Q: The target is ribonuclease VapC from Thermococcaceae: MRSFMVDSSVIIEHLKGNPSAKAILELLAEYDETACINDVVASEIIFIYLKRATGKSYLTLKKEKEFVRNVEKSPVYSLLEEFKFLDVNEFVFREARRIIDEHGLLPNDAFILATAKFYRCRALVTLDSDFQEVCENEGIRVISSPEELEEELKKL

The starting minibinder is: MDFDDEREILRLAEEEDDDDSEEKLERVRRLLAERNEARIREYEEEAEEALRKVPPSDRRKRRRIPRLYRILMILRAIEYKILLQDVEERVRRR

In silico complex, binder last:
């Protein structure tokens, strides 16, 4: 009830220079123990960091493993350690499967939404518009601006 | 001090071919390093000042303020790594 599920799009958009994403991250940083991620979000963030920090394509990183081994990764690991981890378990998988079948969300997004639902997060924090209609139909609050997030944080 | 200011440094990295590529790259890297060190010092100073204003009995703020600035410095470290790679790419695109 007091936790917010954070989608990888928030960090991805921050890395693109989106000031709304930065403001969202700053608000989440002010309130300890409120921001959560799962394995899927963590994996996506690490992958985008690897591409941006090395300047290499997916195929190059896959082929030339030394680029992955040698790039400094402590900044992205330290960021991820600031979130609470919510485990993807078999119940989350079953919920994700239902969401894919009923709404057509692609698997990573479905697992993210299913995690937020299973752990009864207060809202999903995302800048990906793909979540809007599905979350409305599933009864999950979407926060997509720093103004909306600030309003919710004040209720805590 | 925000991300937009460092984009301006990145645009400056693209402007000019009078220097050889390595001299230009090193000069822009040094500017970025100096901005990063200054930004980190600013965060450290802001955190210390913010904590001085908090009564010892306010355990919540005394916990949250250091956490906020730790996360800001972590985000800055990520931004700095990405900016360095972006600079290298822009200088060498020619």
């Amino acid at each position: 009830m007091r936790s917010f599920m954070v989608d990888s799009s928030v960090i991805i958009e921050h890395l693109k220079g989106n000031p709304s994403a930065k403001a969202i991250l700053e608000l989440l940083a002010e309130y300890d123990e409120t921001a959560c991620i799962n394995d899927v979000v963590a994996s996506e963030i690490i992958f985008i960091y690897l591409k941006r920090a090395t300047g290499k394509s997916y195929l190059t990183l896959k082929k030339e493993k030394e680029f992955v081994r040698n790039v400094e990764k402590s900044p992205v690991y330290s960021l991820l350690e600031e979130f609470k981890f919510l485990d993807v378990n078999e119940f989350v998988f079953r919920e994700a499967r239902r969401i894919i079948d009923e709404h057509g969300l692609l698997p990573n997004d479905a697992f993210i939404l299913a995690t937020a639902k299973f752990y009864r997060c207060r809202a999903l924090v995302t800048l990906d518009s793909d979540f809007q209609e599905v979350c409305e139909n599933e009864g999950i609050r979407v926060i997509s601006s720093p103004e909306e997030l600030e309003e919710e944080l004040k209720k805590l | 001090m925000d991300f937009d200011d460092e984009r301006e440094i990145l645009r400056l990295a693209e402007e000019e071919d009078d220097d050889d590529s390595e001299e230009k790259l090193e000069r822009v890297r040094r500017l970025l390093a100096e901005r990063n060190e200054a930004r980190i010092r600013e965060y450290e100073e802001e955190a210390e000042e913010a904590l001085r204003k908090v009564p010892p009995s306010d355990r919540r703020k005394r916990r949250r303020i250091p956490r906020l600035y730790r996360i800001l410095m972590i985000l800055r470290a990520i931004e700095y790594k990405i900016l360095l790679q972006d600079v290298e790419e822009r200088v060498r695109r020619r």

A: All structures and binding outcomes here are predictions, with no measured affinities behind them.

Q: In the binder's third helix, Arg63 forms a salt bridge with target Asp32. Up, down or flat: how does R63K affect predicted binding?

A: Flat, so the starting design remains the running best. Lysine only grazes Asp32, and binder Arg64 loses its bridge there too. Binder Arg67 gains one, which may compensate.

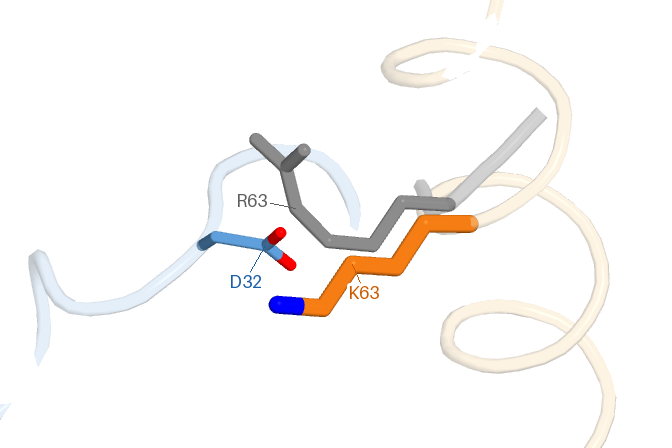
R63K beside target Asp32, with the old side chain gray, the new one orange and target residues blue. Each close-up shows one of several predicted models, with close polar atoms joined by dashes; the text counts only contacts that most of the models share.

Q: R60K/R64K changes the same helix. Arg60 has no steady contact, while Arg64 rests on target Tyr31 and bridges to Asp32. True or false: the variant and the running best are predicted to bind about equally?

A: True, and the swaps are dropped. Lys60 makes no lasting contact, and Lys64 just brushes target Glu30 and Asp32. Arg64's particular contacts seem dispensable.

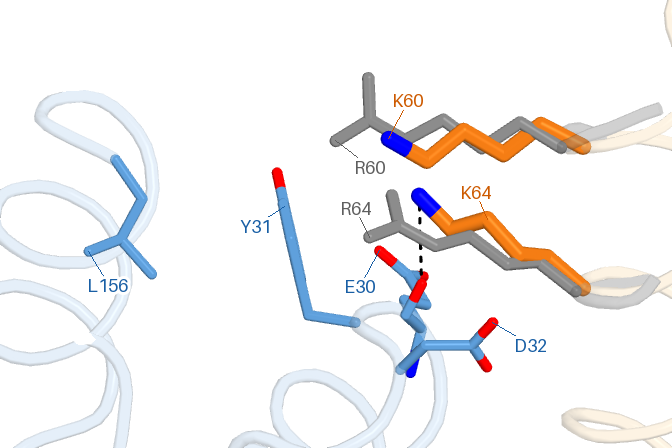
R60K/R64K with target Glu30, Tyr31, Asp32 and Leu156.

Q: Further along, binder Arg70 pairs with target Glu82, and binder Gln85 lies against target Ala53, Thr54 and Gly55. Is R70N/Q85F worth pursuing for predicted binding?

A: No, it does far worse, with no reliable binding arrangement. Asparagine lacks arginine's charge and reach, and phenylalanine is bulkier and less polar than glutamine, but this trial cannot separate their effects.

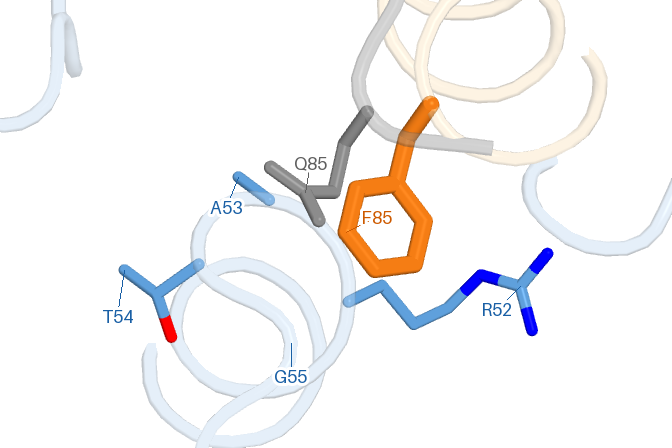
Q85F with target Arg52, Ala53, Thr54 and Gly55.

Q: Ile71, in the binder's third helix, touches target Ala29 and Glu82. How does I71Y fare against the running best in the predictions?

A: It fares worse. Tyrosine keeps those partners and adds target Leu25 and Leu79, while binder Ile78 reaches target Leu15. Extra contact is no guarantee of improvement: the rigid ring may fit awkwardly.

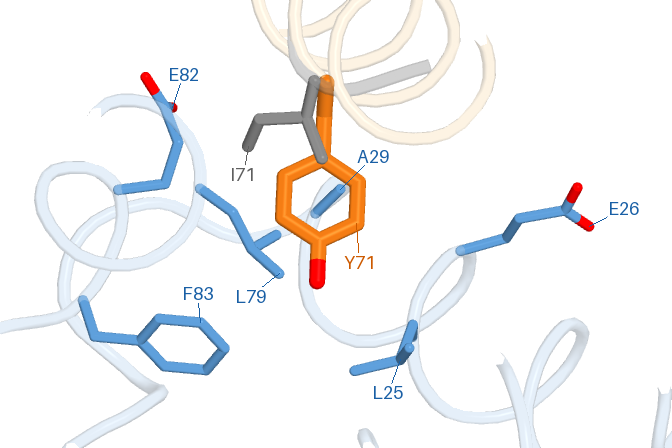
I71Y with target Leu25, Glu26, Ala29, Leu79, Glu82 and Phe83.

Q: R70S replaces the binder arginine that bridges to target Glu82. Does it reduce predicted affinity?

A: Yes, it does. Serine finds no steady partner, and the binder sits differently. The charge pair probably helps hold the helix in position.

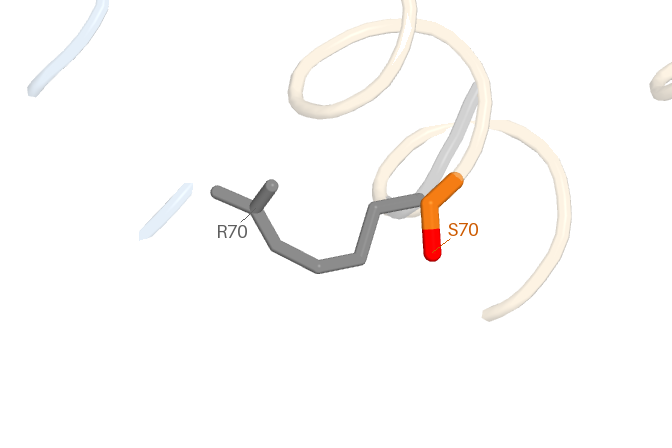
R70S, with the old binder laid onto the new pose and no target residue near enough to draw.

Q: Binder Leu83, also in the third helix, has no steady target contact. What verdict do the predictions give L83S?

A: Favourable; predicted binding goes up, and this becomes the running best. Serine makes no contact either. Binder Arg64 now leans on target Asp32 and binder Leu75 on target His14, while binder Arg67 loses its packing on Asp32 and its bonds to target Glu82. These shifts don't clearly explain the gain.

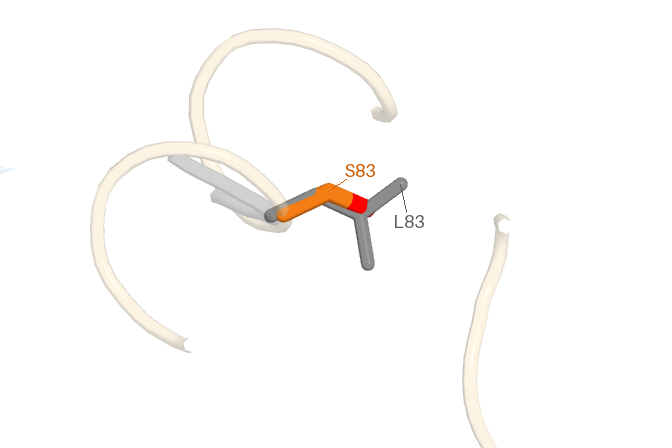
L83S, with no target residue near enough to draw.

Q: Tyr43, in the binder's second helix, grazes target Lys22. Does Y43L send predicted binding up, down or leave it flat?

A: Flat, so tyrosine stays. Leucine loses that faint touch, and binder Arg67 settles back against target Asp32. The ring apparently adds little.

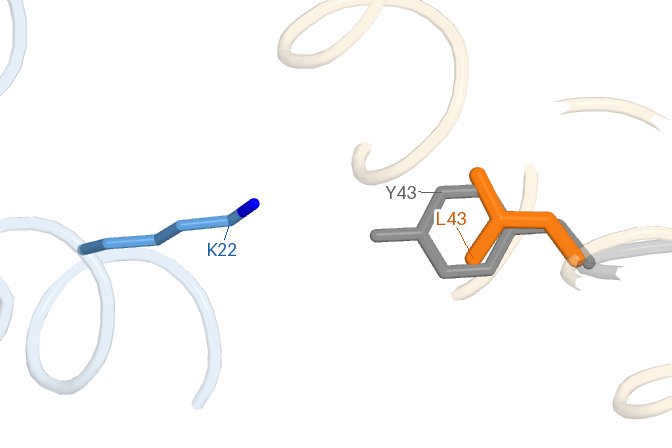
Y43L beside target Lys22.

Q: Q85L replaces the binder glutamine lying on target Ala53, Thr54 and Gly55. True or false: the variant and the running best are expected to bind about equally?

A: False; it is expected to bind far worse. Leucine keeps only Thr54, and binder Asp86 loses its salt bridge to target Arg52, although binder Arg67 regains its bonds to target Glu82. This helix end and loop of the target probably suit a slender polar side chain, which also fits the result with phenylalanine.

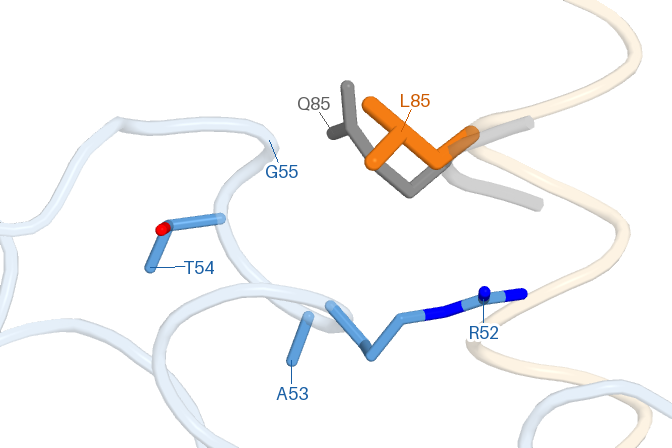
Q85L with target Arg52, Ala53, Thr54 and Gly55.

Q: Asp2, in the binder's opening loop, has no steady contact, while binder Ile71 touches target Ala29 and Glu82. Is D2G/I71M worth pursuing?

A: Yes, it is predicted to bind better and becomes the running best. Gly2 stays clear of the target, and Met71 adds target Leu79 to isoleucine's partners. Binder Leu68 shifts from target Ala29 to Glu26, and binder Arg67 replaces Arg64 in packing against target Asp32. Flexible methionine may fit where tyrosine's ring struggled, though neither swap is tested alone.

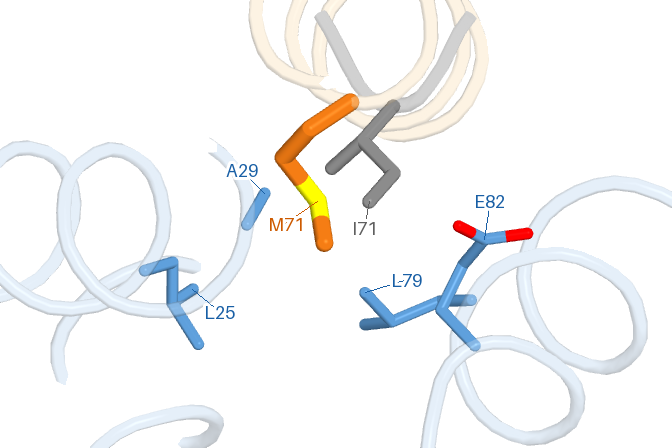
I71M with target Leu25, Ala29, Leu79 and Glu82.

Q: In the binder's third helix, Leu72 touches target Glu26, and Ile78 touches target Tyr49, Pro75 and Leu79. Binder Leu84, and Arg41 in the second helix, lack steady contacts. How does R41A/L72K/I78V/L84K fare in the predictions?

A: It fares better, and all four swaps carry forward. Lys72 keeps the packing on Glu26 and adds a salt bridge, plausibly suiting an acidic neighbour better than leucine. The smaller Val78 keeps Pro75 and Leu79, while binder Lys81 takes up Tyr49. Binder Met71 also reaches Glu26, but binder Leu75 and Ala77 ease off target Lys22 and Pro75, respectively. Ala41 and Lys84 have no steady partners. No single swap can be credited.

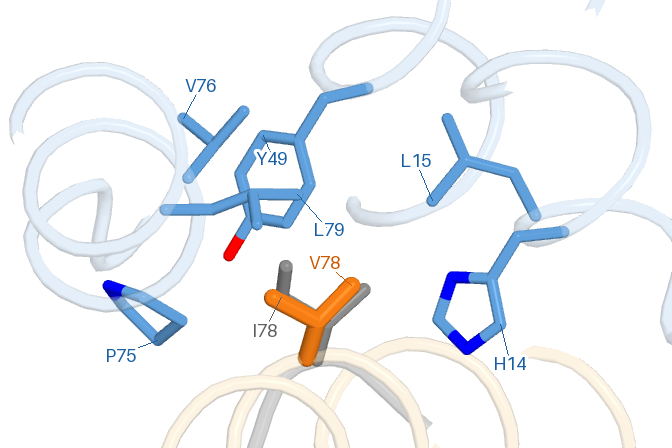
I78V with target His14, Leu15, Tyr49, Pro75, Val76 and Leu79.

Q: Asp4, in the binder's opening loop, bridges to target Lys22. In its third helix, Arg67 bridges to target Asp32, Leu68 touches target Glu26 and Glu30, and Leu75 touches target His14, Leu25 and Leu79. Does D4L/R67Y/L68F/L75D reduce predicted affinity?

A: Yes, greatly, and no convincing complex emerges. Putting aspartate against a hydrophobic patch is a likely cost, but the lost charge pairs and added rings could also contribute.

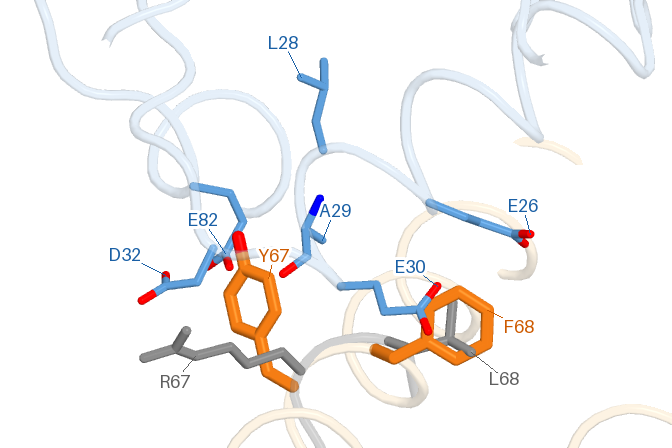
R67Y/L68F laid onto the earlier design's pose, with target Glu26, Leu28, Ala29, Glu30, Asp32 and Glu82.

Q: What is the predicted verdict on D4E, which lengthens the binder side chain paired with target Lys22?

A: Neutral, so aspartate stays. Glutamate keeps the charge but makes no steady contact, suggesting that this bridge matters little.

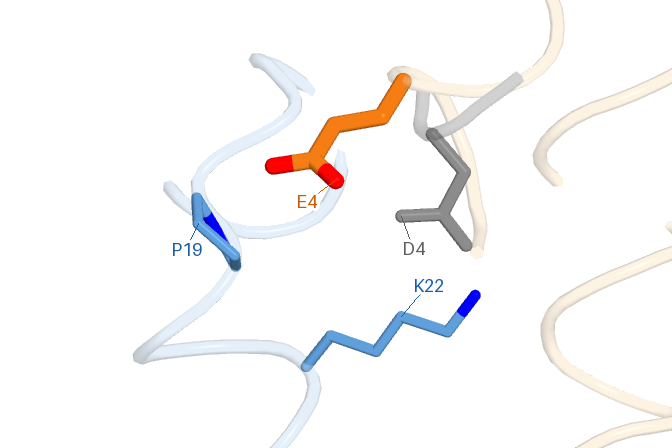
D4E with target Pro19 and Lys22.

Q: Ser57 sits in a binder loop without steady target contact. Up, down or flat for predicted binding with S57G?

A: Flat, and the swap is dropped. Glycine makes no contact either, and any added flexibility seems unimportant here.

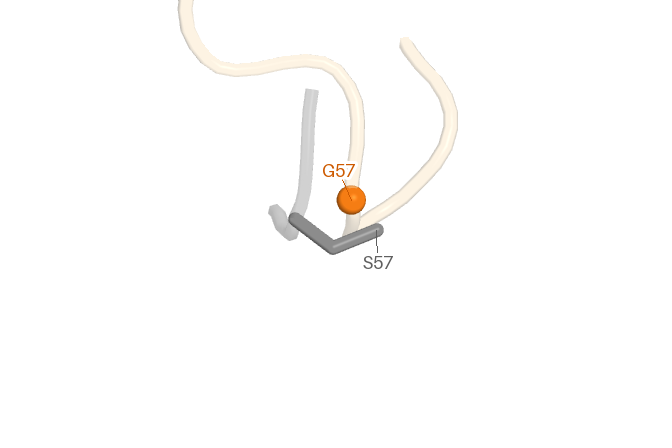
S57G, with no target residue near enough to draw.

Q: Y43R replaces the binder tyrosine that skims target Lys22. True or false: the variant and the running best are predicted to bind about equally?

A: False; it is predicted to bind far worse. Arginine has no steady contact, and the binder shifts. Its Phe3 leaves target Leu15 and Gly17, and its Arg64 leaves target Glu30, while its Ala13, Asp20 and Glu22 meet target Phe91, Arg94 and Arg120, respectively. Since leucine was tolerated, the charge may be the problem, perhaps repelling Lys22 or disturbing the binder's own packing.

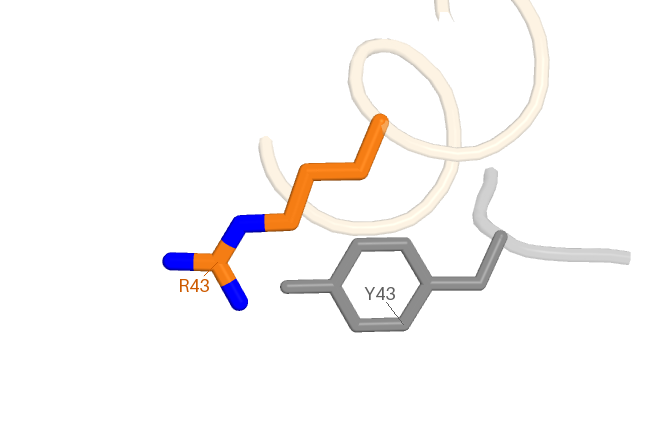
Y43R, with the old binder laid onto the new pose and no target residue near enough to draw.

Q: Phe3, in the binder's opening loop, rests on target Leu15 and Gly17, while Ala77 in its third helix grazes target Pro75. Is F3M/A77V worth pursuing?

A: No, it is predicted to bind worse. Val77 and binder Lys81 now press on Pro75, but Met3 has no steady contact. Losing the flat aromatic ring may outweigh those gains, though valine, a poorer helix former than alanine, could share the blame.

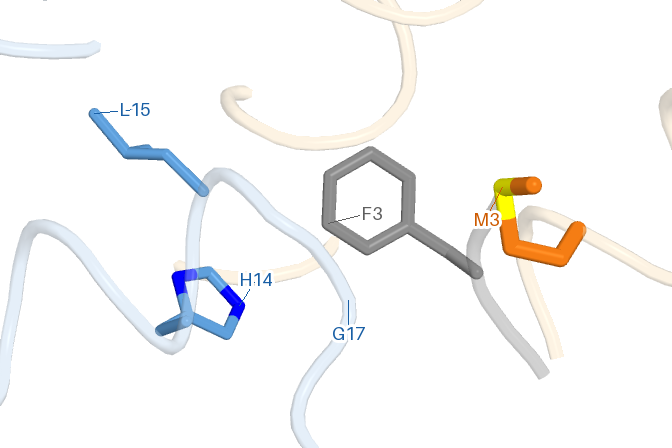
F3M with target His14, Leu15 and Gly17.

Q: Pro56, in a binder loop, has no steady target contact. How does P56R fare in the predictions?

A: About equally, so proline stays. Arginine finds no partner either, probably because this loop lies away from the interface.

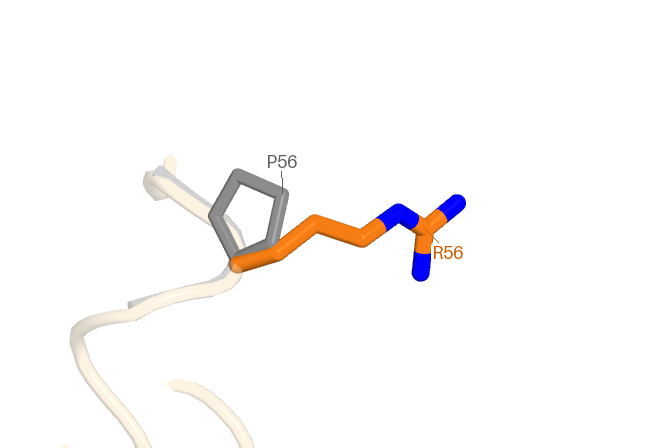
P56R, with no target residue near enough to draw.

Q: Which design is best overall?

A: The one carrying D2G/R41A/I71M/L72K/I78V/L83S/L84K, predicted to bind far better than the start, with a confidently modelled interface: MGFDDEREILRLAEEEDDDDSEEKLERVRRLLAERNEARIAEYEEEAEEALRKVPPSDRRKRRRIPRLYRMKMILRAVEYKISKQDVEERVRRR

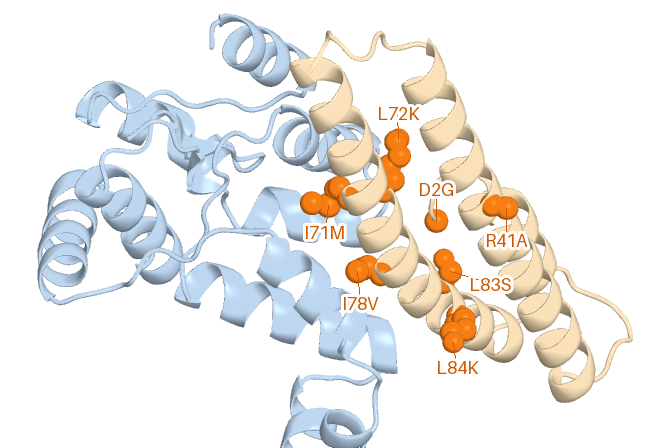
The final complex, with the target pale blue, the binder pale orange and side chains that differ from the start as orange spheres.

Q: What does this target want from a binder?

A: The predictions favor a helix with a hydrophobic middle and polar flanks. Binder Met71, Ile74, Leu75, Val78 and Ile82 cover the target patch around Leu15, Leu25, Ala29, Pro75 and Leu79, with binder Phe3 adding a ring against Leu15 and Gly17.

Around that patch, they favor complementary charges. Binder Arg67, Arg70 and Lys72 meet target Asp32, Glu82 and Glu26, respectively, and binder Glu79 and Asp86 meet target Lys22 and Arg52. Single swaps give the clearest support for keeping binder Arg70 and the polar Gln85.

On the binder, they argue against leucine at 85, serine at 70, tyrosine at 71, arginine at 43 and, less certainly, a charge at 75 or the loss of Phe3.